# A nanobody interface with 3-isopropylmalate dehydratase

## The starting interface

The starting design was a nanobody (VHH) modelled against a largely helical surface of 3-isopropylmalate dehydratase from Bacteroidota. All structures and effects on binding described here are computed predictions rather than measurements, and they may be mistaken.

Target sequence, possibly a single domain of the protein: MYVRDLNGQQIEVTNLDQAIKQTGLFKEYSHKDESFSEFDKKQKAYWADMYEKLVALKERLSPH

Starting nanobody: QVQLVESGGGLVQAGGSLRLSCAASGSISNIFLVGWYRQAPGKERELVAAIYLYLGYTYYADSVKGRFTISRDNAKNTVYLQMNSLKPEDTAVYYCAATDLDTRATYWGQGTQVTVSS

This is the structural model for those sequences.
């Protein structure tokens, strides 16, 4: 299955639960070294967007 | 501990190509992010490209999009930066950096000089 990322690219998702777990970790990650602060800010936004889309997809696929 | 060794730098004419390598060794099982950074004299260090070893997502600075490609060879624990259509502005020392997800430590290589002549 595919999800469109924040940059407009189609990202293949082969294991939805694993992708949710990984993106959940990436969206919270910050380097200890403050010289990465601009990179960390951009990447957190990217992975938070991906995480939300994946969670929403899982909710739509789940039966009651 | 993680050791990173860069190679593949050198002198090349504008329009040319180089391929940088970043070989990792040591306690690398939790390394999730590898990036290439560069620093020209008198300028701040800037991120050029990065690859997430999980999911395979790649990131590029706008200044190098379409010209540079980051990739990895899992069997060799090596990350590559293929640099095409090189410009004098790409002249810098290029550094590899690897980040451990659990400890949050970042490990740096020694750097490799890339010089692009006009």
């Amino acid at each position: 299955m595919y999800v469109r990322d924040l940059n407009g690219q189609q990202i293949e998702v082969t294991n939805l639960d694993q992708a949710i777990k990984q993106t959940g970790l990436f969206k919270e990650y910050s380097h200890k070294d403050e010289s990465f602060s601009e990179f960390d800010k951009k990447q957190k936004a990217y992975w938070a967007d991906m995480y939300e889309k994946l969670v929403a997809l899982k909710e739509r696929l789940s039966p009651h | 501990q993680v050791q990173l060794v860069e190679s593949g730098g050198g002198l090349v004419q504008a329009g040319g190509s180089l391929r940088l390598s970043c070989a990792a060794s040591g306690s690398i099982s939790n390394i999730f992010l590898v990036g290439w950074y560069r620093q020209a004299p008198g300028k701040e260090r800037e991120l050029v490209a990065a690859i997430y070893l999980y999911l395979g997502y790649t990131y590029y600075a706008d200044s190098v999009k379409g010209r540079f490609t980051i990739s990895r060879d899992n069997a060799k624990n090596t990350v590559y930066l293929q640099m095409n259509s090189l410009k004098p502005e790409d002249t810098a020392v290029y550094y590899c950096a690897a980040t451990d997800l659990d400890t949050r430590a970042t490990y740096w290589g020694q750097g490799t000089q890339v010089t692009v002549s006009s």

Residues are numbered sequentially along each chain, not by an antibody scheme.

The binder's CDR2 lay across an aromatic patch. Its Y52 touched target F26, Q43 and W47 and hydrogen-bonded to the last two. Binder Y54 and L55 both met target Q22 and F26, with L55 also reaching W47, while binder Y57 rested on target Y46 and W47. Binder L33, L47, A50 and Y59 gathered around target F39, and binder Y37, T106 and W108 around target F36. F32 in CDR1 lay against target F26 and Y29, and CDR3 ran along the target loop from Y29 to K32.

## CDR2 and the target helices

The first mutation, Y57H, made the nanobody far more likely to bind than the starting design, by the model. Histidine kept the tyrosine's contacts with target Y46 and W47 and added a hydrogen bond to target Q43. Binder Y52 lost its hydrogen bonds to target Q43 and W47, but binder Y54 gained contact with target Q18 and A19, including a hydrogen bond to the A19 backbone. The smaller ring may have let the whole loop settle more favorably. This design became the running best, and Y57H was carried forward.

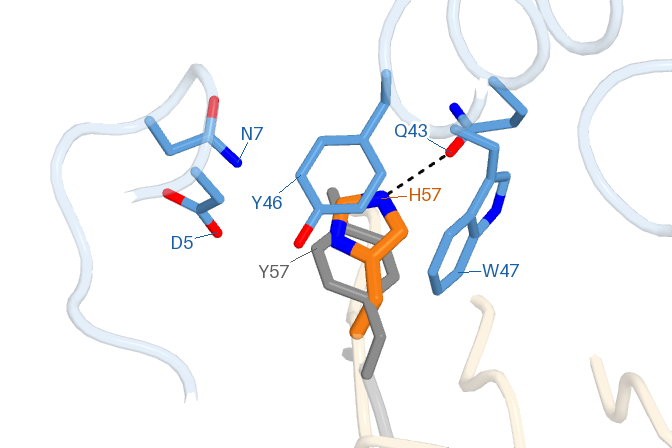
Y57H beside target D5, N7, Q43, Y46 and W47, with the old side chain in gray, the new one in orange and target residues in blue. The close-ups each come from a single predicted structure, whose polar contacts are dashed; the description keeps to bonds found in a majority of the models.

With Y54N, the model rated binding far less likely than for the running best. Tyrosine had spanned target Q18, A19, Q22 and F26 and bonded to the A19 backbone, whereas asparagine only grazed Q22. Binder L55 traded target I11 for F26, and binder Y52 recovered its hydrogen bond to target W47. The short amide probably could not cover the helical surface that the ring had occupied.

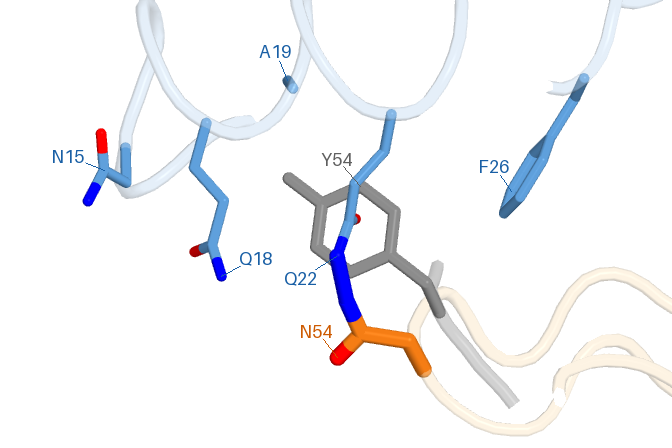
Y54N with target N15, Q18, A19, Q22 and F26.

The Y52H design was far less likely to bind, according to the model. Histidine formed hydrogen bonds to target Q43 and W47, but of the tyrosine's packing against F26, Q43 and W47, only that with W47 remained. This suggested that broad ring contact was worth more here than added polar bonds.

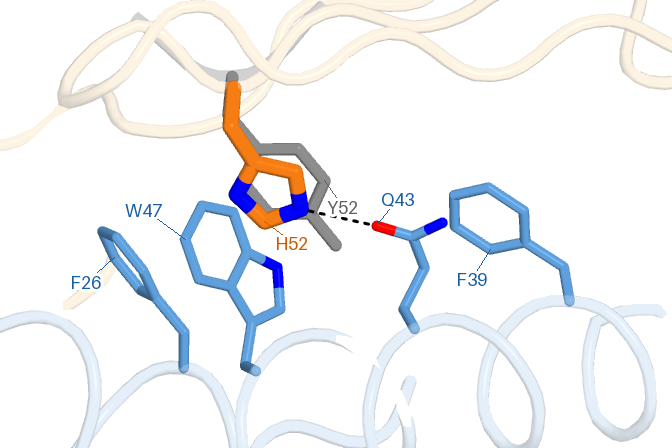
Y52H among target F26, F39, Q43 and W47.

Y52D, at the same position, also left the nanobody far less likely to bind in the model. No reliable binding geometry emerged, so the new contacts could not be assessed. A plausible cause was the placement of a short, charged side chain, which is costly to shield from water, where a ring had lain against target F26 and W47.

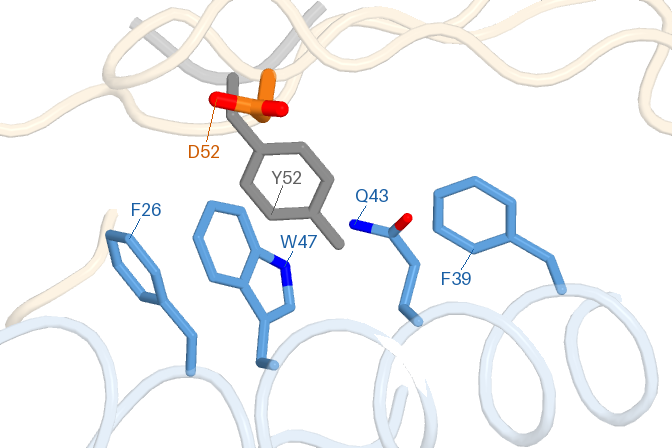
Y52D with target F26, F39, Q43 and W47.

H57R sharply lowered the modelled likelihood of binding. Arginine, like histidine, hydrogen-bonded to target Q43 and lay against Y46 and W47. Binder Y52 also gained a bond to target W47, and binder W108 gained contact with target F36. The contacts therefore did not explain the result, although the added charge or the cost of ordering a long side chain may have contributed.

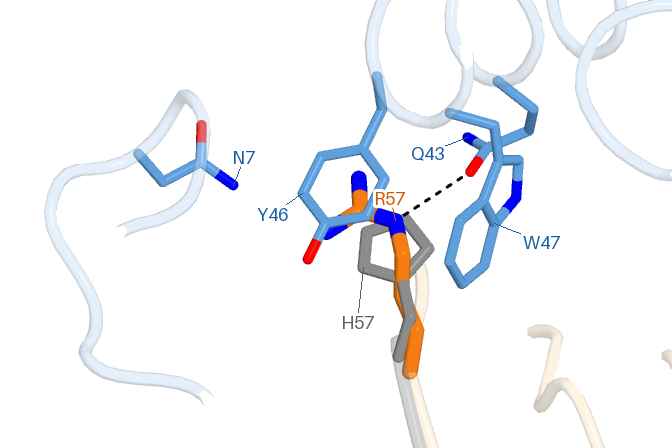
H57R next to target N7, Q43, Y46 and W47.

The model judged the Y59T design far less likely to bind than the running best. Threonine still touched target F39, while binder L55 lost target I11 and binder Y52 gained a hydrogen bond to target W47. These small changes left the cause uncertain, but a short, branched side chain presumably offered F39 less surface than an aromatic ring had.

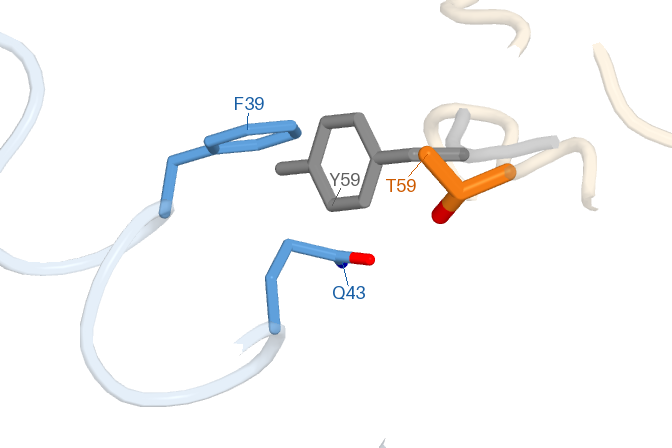
Y59T beside target F39 and Q43.

After H57M, binding was predicted to be far less likely. The model could not place this nanobody on the target with confidence. Methionine lacks both the ring that histidine had set against target Y46 and W47 and the nitrogens available for bonding to Q43, and either loss may have mattered.

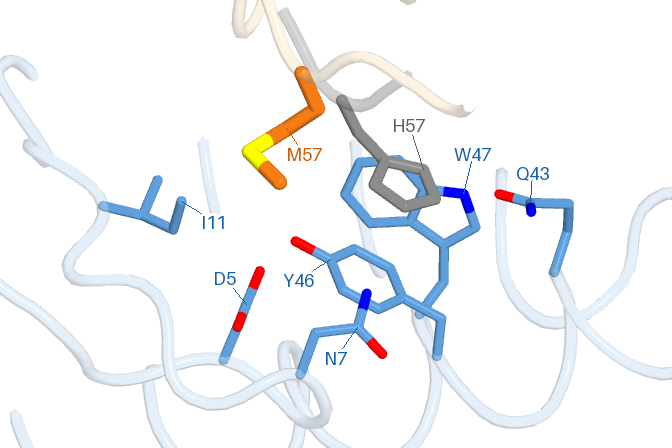
H57M with target D5, N7, I11, Q43, Y46 and W47.

Y54L gave a design that was far less likely to bind, by the model. Leucine retained target Q22 and F26 but gave up Q18, A19 and the backbone hydrogen bond, and binder L55 lost target I11. Framework residue R45 gained a salt bridge with target D33 and a hydrogen bond to S35, and binder Y52 bonded to target W47. These polar gains apparently did not make up for the tyrosine's reach along the helix.

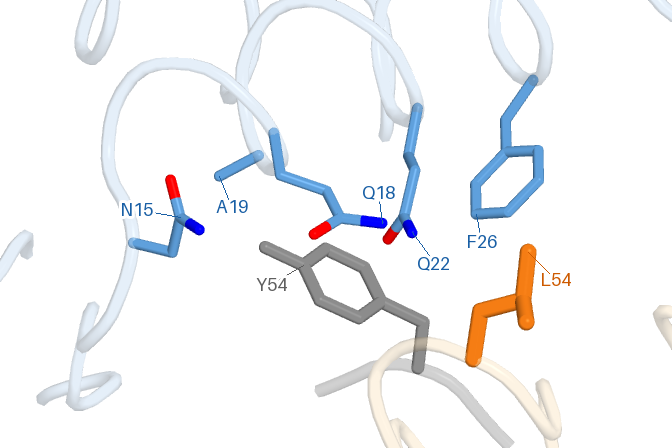
Y54L alongside target N15, Q18, A19, Q22 and F26.

Y52F made binding less likely in the model, though the drop was smaller than with histidine or aspartate. Phenylalanine preserved the packing against target F26, Q43 and W47, consistent with the six-membered ring doing much of the work. The hydroxyl seemed to help as well, but the contacts did not show how, since it had made no hydrogen bond to the target in the running best.

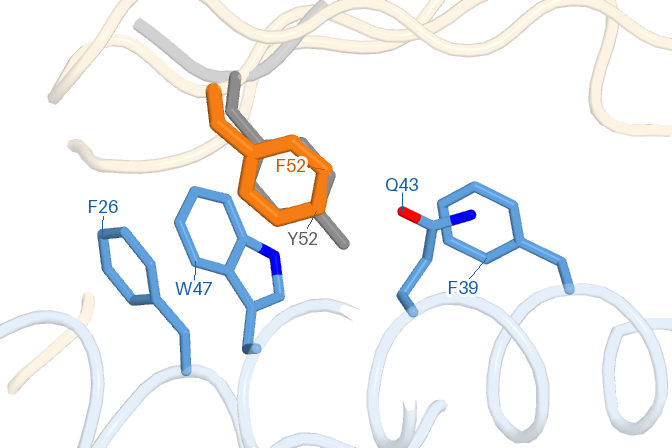
Y52F among target F26, F39, Q43 and W47.

## The surfaces around target F26 and F39

In CDR3, L101Q lowered the predicted likelihood of binding. Leucine had rested on target L25 and F26, whereas glutamine made only glancing contact with those residues and Q22. Framework residue Y37 gained a hydrogen bond to target H31. The polar amide was probably a poorer partner than leucine for two nonpolar side chains.

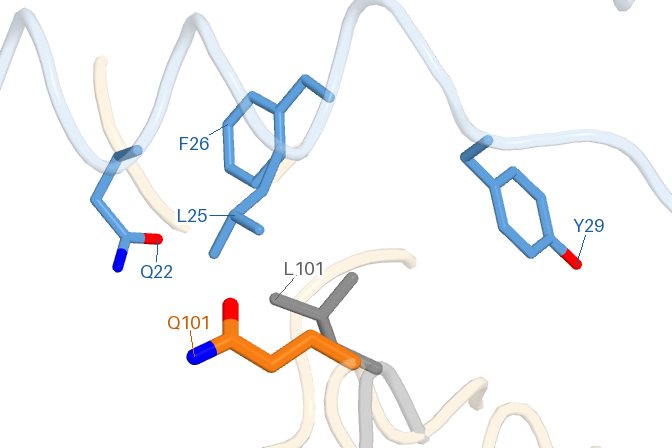
L101Q near target Q22, L25, F26 and Y29.

A50S produced a design that the model found far less likely to bind. Alanine's methyl group had sat against target F39, which serine scarcely touched. Binder Y52 also lost its packing with target Q43, and binder Y54 lost both target F26 and its bond to the A19 backbone. Even a single hydroxyl at this nonpolar spot appeared to disturb the seating of CDR2.

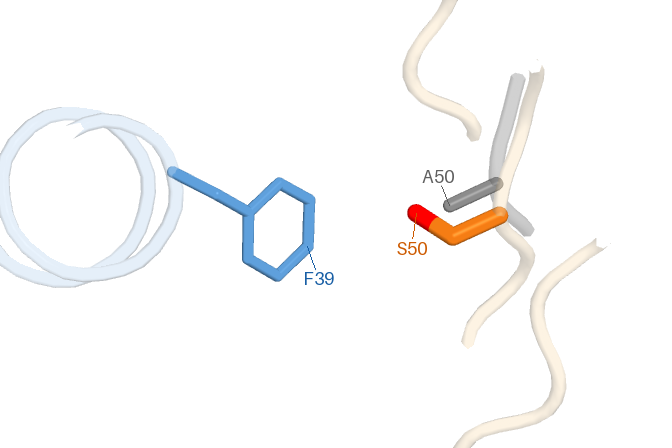
A50S beside target F39.

By the model, Y54G made the nanobody far less likely to bind. Glycine kept no lasting contact with the target, so the tyrosine's packing and hydrogen bond were gone, and binder L55 again lost target I11. Removing the side chain may also have made the loop more flexible.

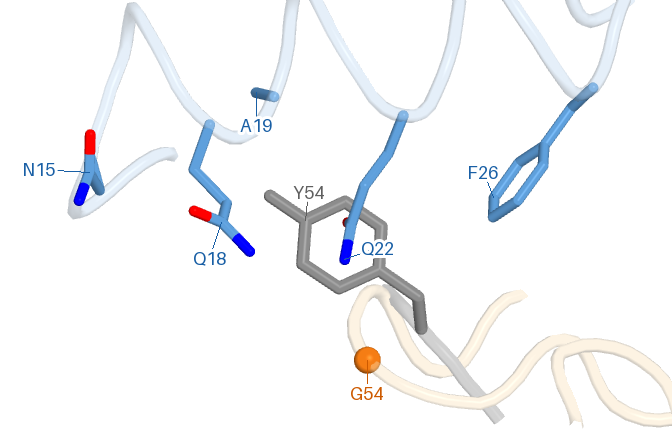
Y54G with target N15, Q18, A19, Q22 and F26.

The Y54M design was likewise predicted to be far less likely to bind. Methionine, like leucine, touched target Q22 and F26 but missed Q18 and A19. Taken together, the replacements suggested that this position depended on tyrosine's combination of a broad ring and a hydrogen-bonding tip, although none of them separated the two features.

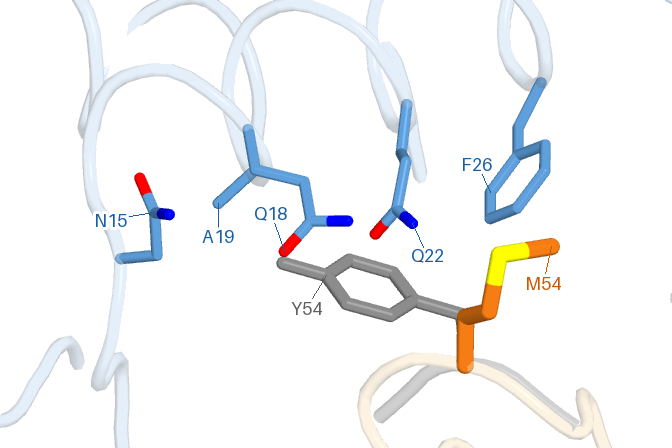
Y54M alongside target N15, Q18, A19, Q22 and F26.

With L55F, the modelled likelihood of binding fell far below that of the running best. Phenylalanine kept leucine's contacts with target I11 and W47 and added A19, T23 and F26. However, binder A50 lost target F39, and binder Y52 lost its packing with target Q43. The hydrogen bond from binder Y54 moved from the backbone of target A19 to that of N15, and binder Y37 gained a bond to target H31. The larger ring seemed to win its own contacts by displacing its neighbors.

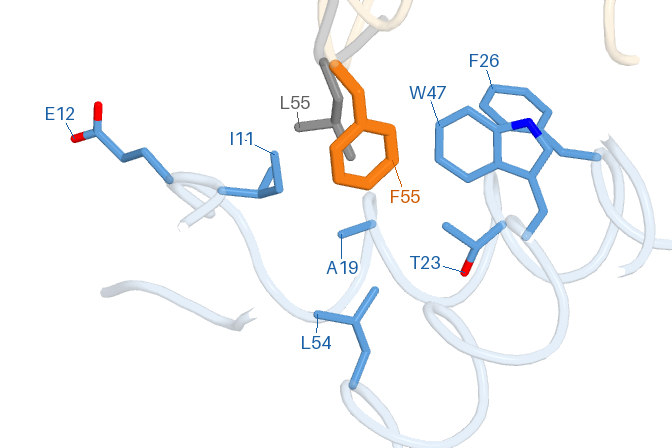
L55F with target I11, E12, A19, T23, F26, W47 and L54.

## CDR1, CDR3 and the target loop

F32I in CDR1 left the design far less likely to bind, in the model's estimate. Phenylalanine had bridged target F26 and Y29, and with isoleucine the model found no dependable arrangement of the complex. A flat ring may fit against this aromatic pair in a way that a branched aliphatic side chain cannot.

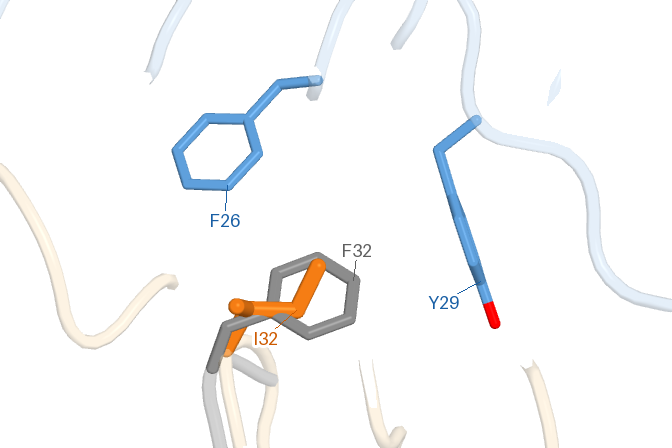
F32I beside target F26 and Y29.

T99D in CDR3 made the design far more likely to bind, by the model. In the running best, threonine had touched target Y29 but lacked the hydrogen bond to H31 seen in the starting design. Aspartate gave up the Y29 contact and bonded to H31, while binder L101 picked up target Y29 and binder R104 picked up target K32. A carboxylate is a good acceptor for a histidine NH, and this pairing may have anchored CDR3 along the loop. The design carrying both Y57H and T99D became the running best.

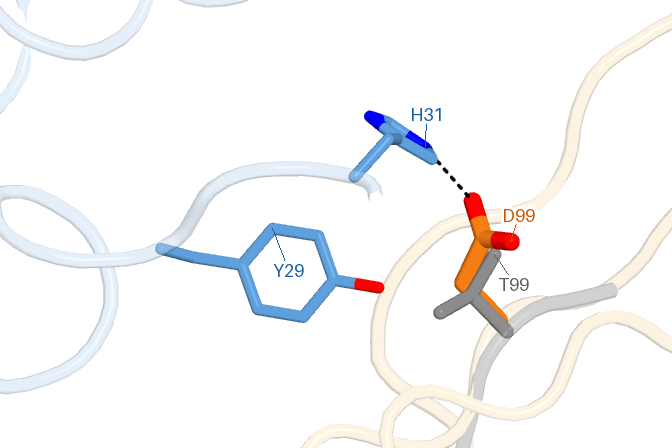
T99D beside target Y29 and H31.

## CDR2 at target W47

Made on that background, H57W was far less likely to bind, according to the model. Tryptophan kept target W47 and reached I11, T23 and M50, but lost Y46 and the hydrogen bond to Q43, and the nanobody shifted on the target. Binder Y52 exchanged its packing with target Q43 for hydrogen bonds to Q43 and W47, and binder L55 gained target Q22. Binder Y54 lost target Q18 and its bond to the A19 backbone. The bulky ring thus appeared to undo much of the rearrangement that had accompanied Y57H.

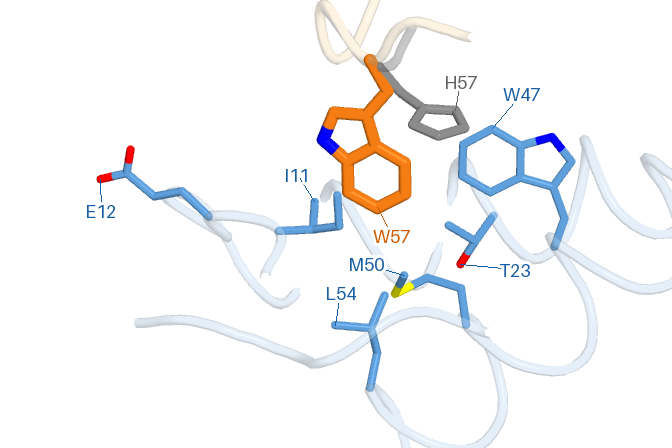
H57W with target I11, E12, T23, W47, M50 and L54, the old binder superimposed on the new pose.

## The final interface

The best design overall carried Y57H and T99D. By the model, it was far more likely to bind than the starting nanobody, and its interface was predicted with confidence.

Final nanobody: QVQLVESGGGLVQAGGSLRLSCAASGSISNIFLVGWYRQAPGKERELVAAIYLYLGHTYYADSVKGRFTISRDNAKNTVYLQMNSLKPEDTAVYYCAADDLDTRATYWGQGTQVTVSS

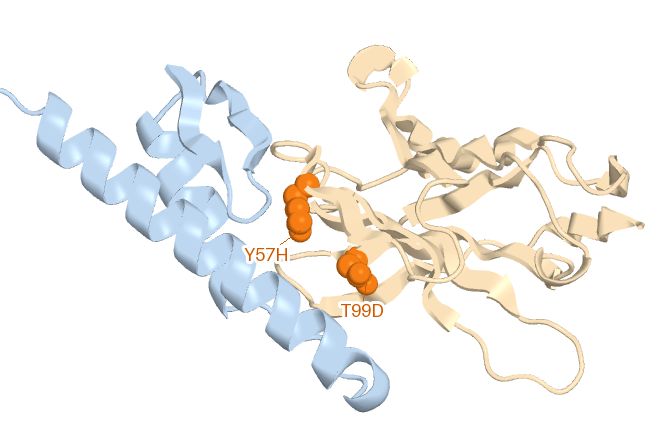
The whole final complex, with the target in pale blue, the binder in pale orange and the side chains changed by Y57H and T99D as orange spheres.

The predictions favored a binder that covered the target's aromatic residues with closely fitted side chains and a few well-placed hydrogen bonds. In CDR2, this meant tyrosine at 52 against target F26, Q43 and W47, tyrosine at 54 reaching the target A19 backbone, and leucine at 55 against target I11 and W47. Position 57 did best with a compact histidine that bonded to target Q43 while resting on Y46 and W47. Target F39 was best served by a small, nonpolar alanine at binder position 50 and an aromatic ring at 59. Outside CDR2, the model preferred phenylalanine at 32 for target F26 and Y29, aspartate at 99 for target H31, and nonpolar leucine at 101 for target L25, F26 and Y29.

The predictions argued against shrinking or removing the rings at binder positions 32, 52, 54 and 59, against polar side chains at 50 and 101, against extra bulk at 55, and against larger or more flexible residues at 57. Additional contacts were not enough in themselves to raise the predicted likelihood of binding, particularly when they came at the expense of neighboring CDR2 residues.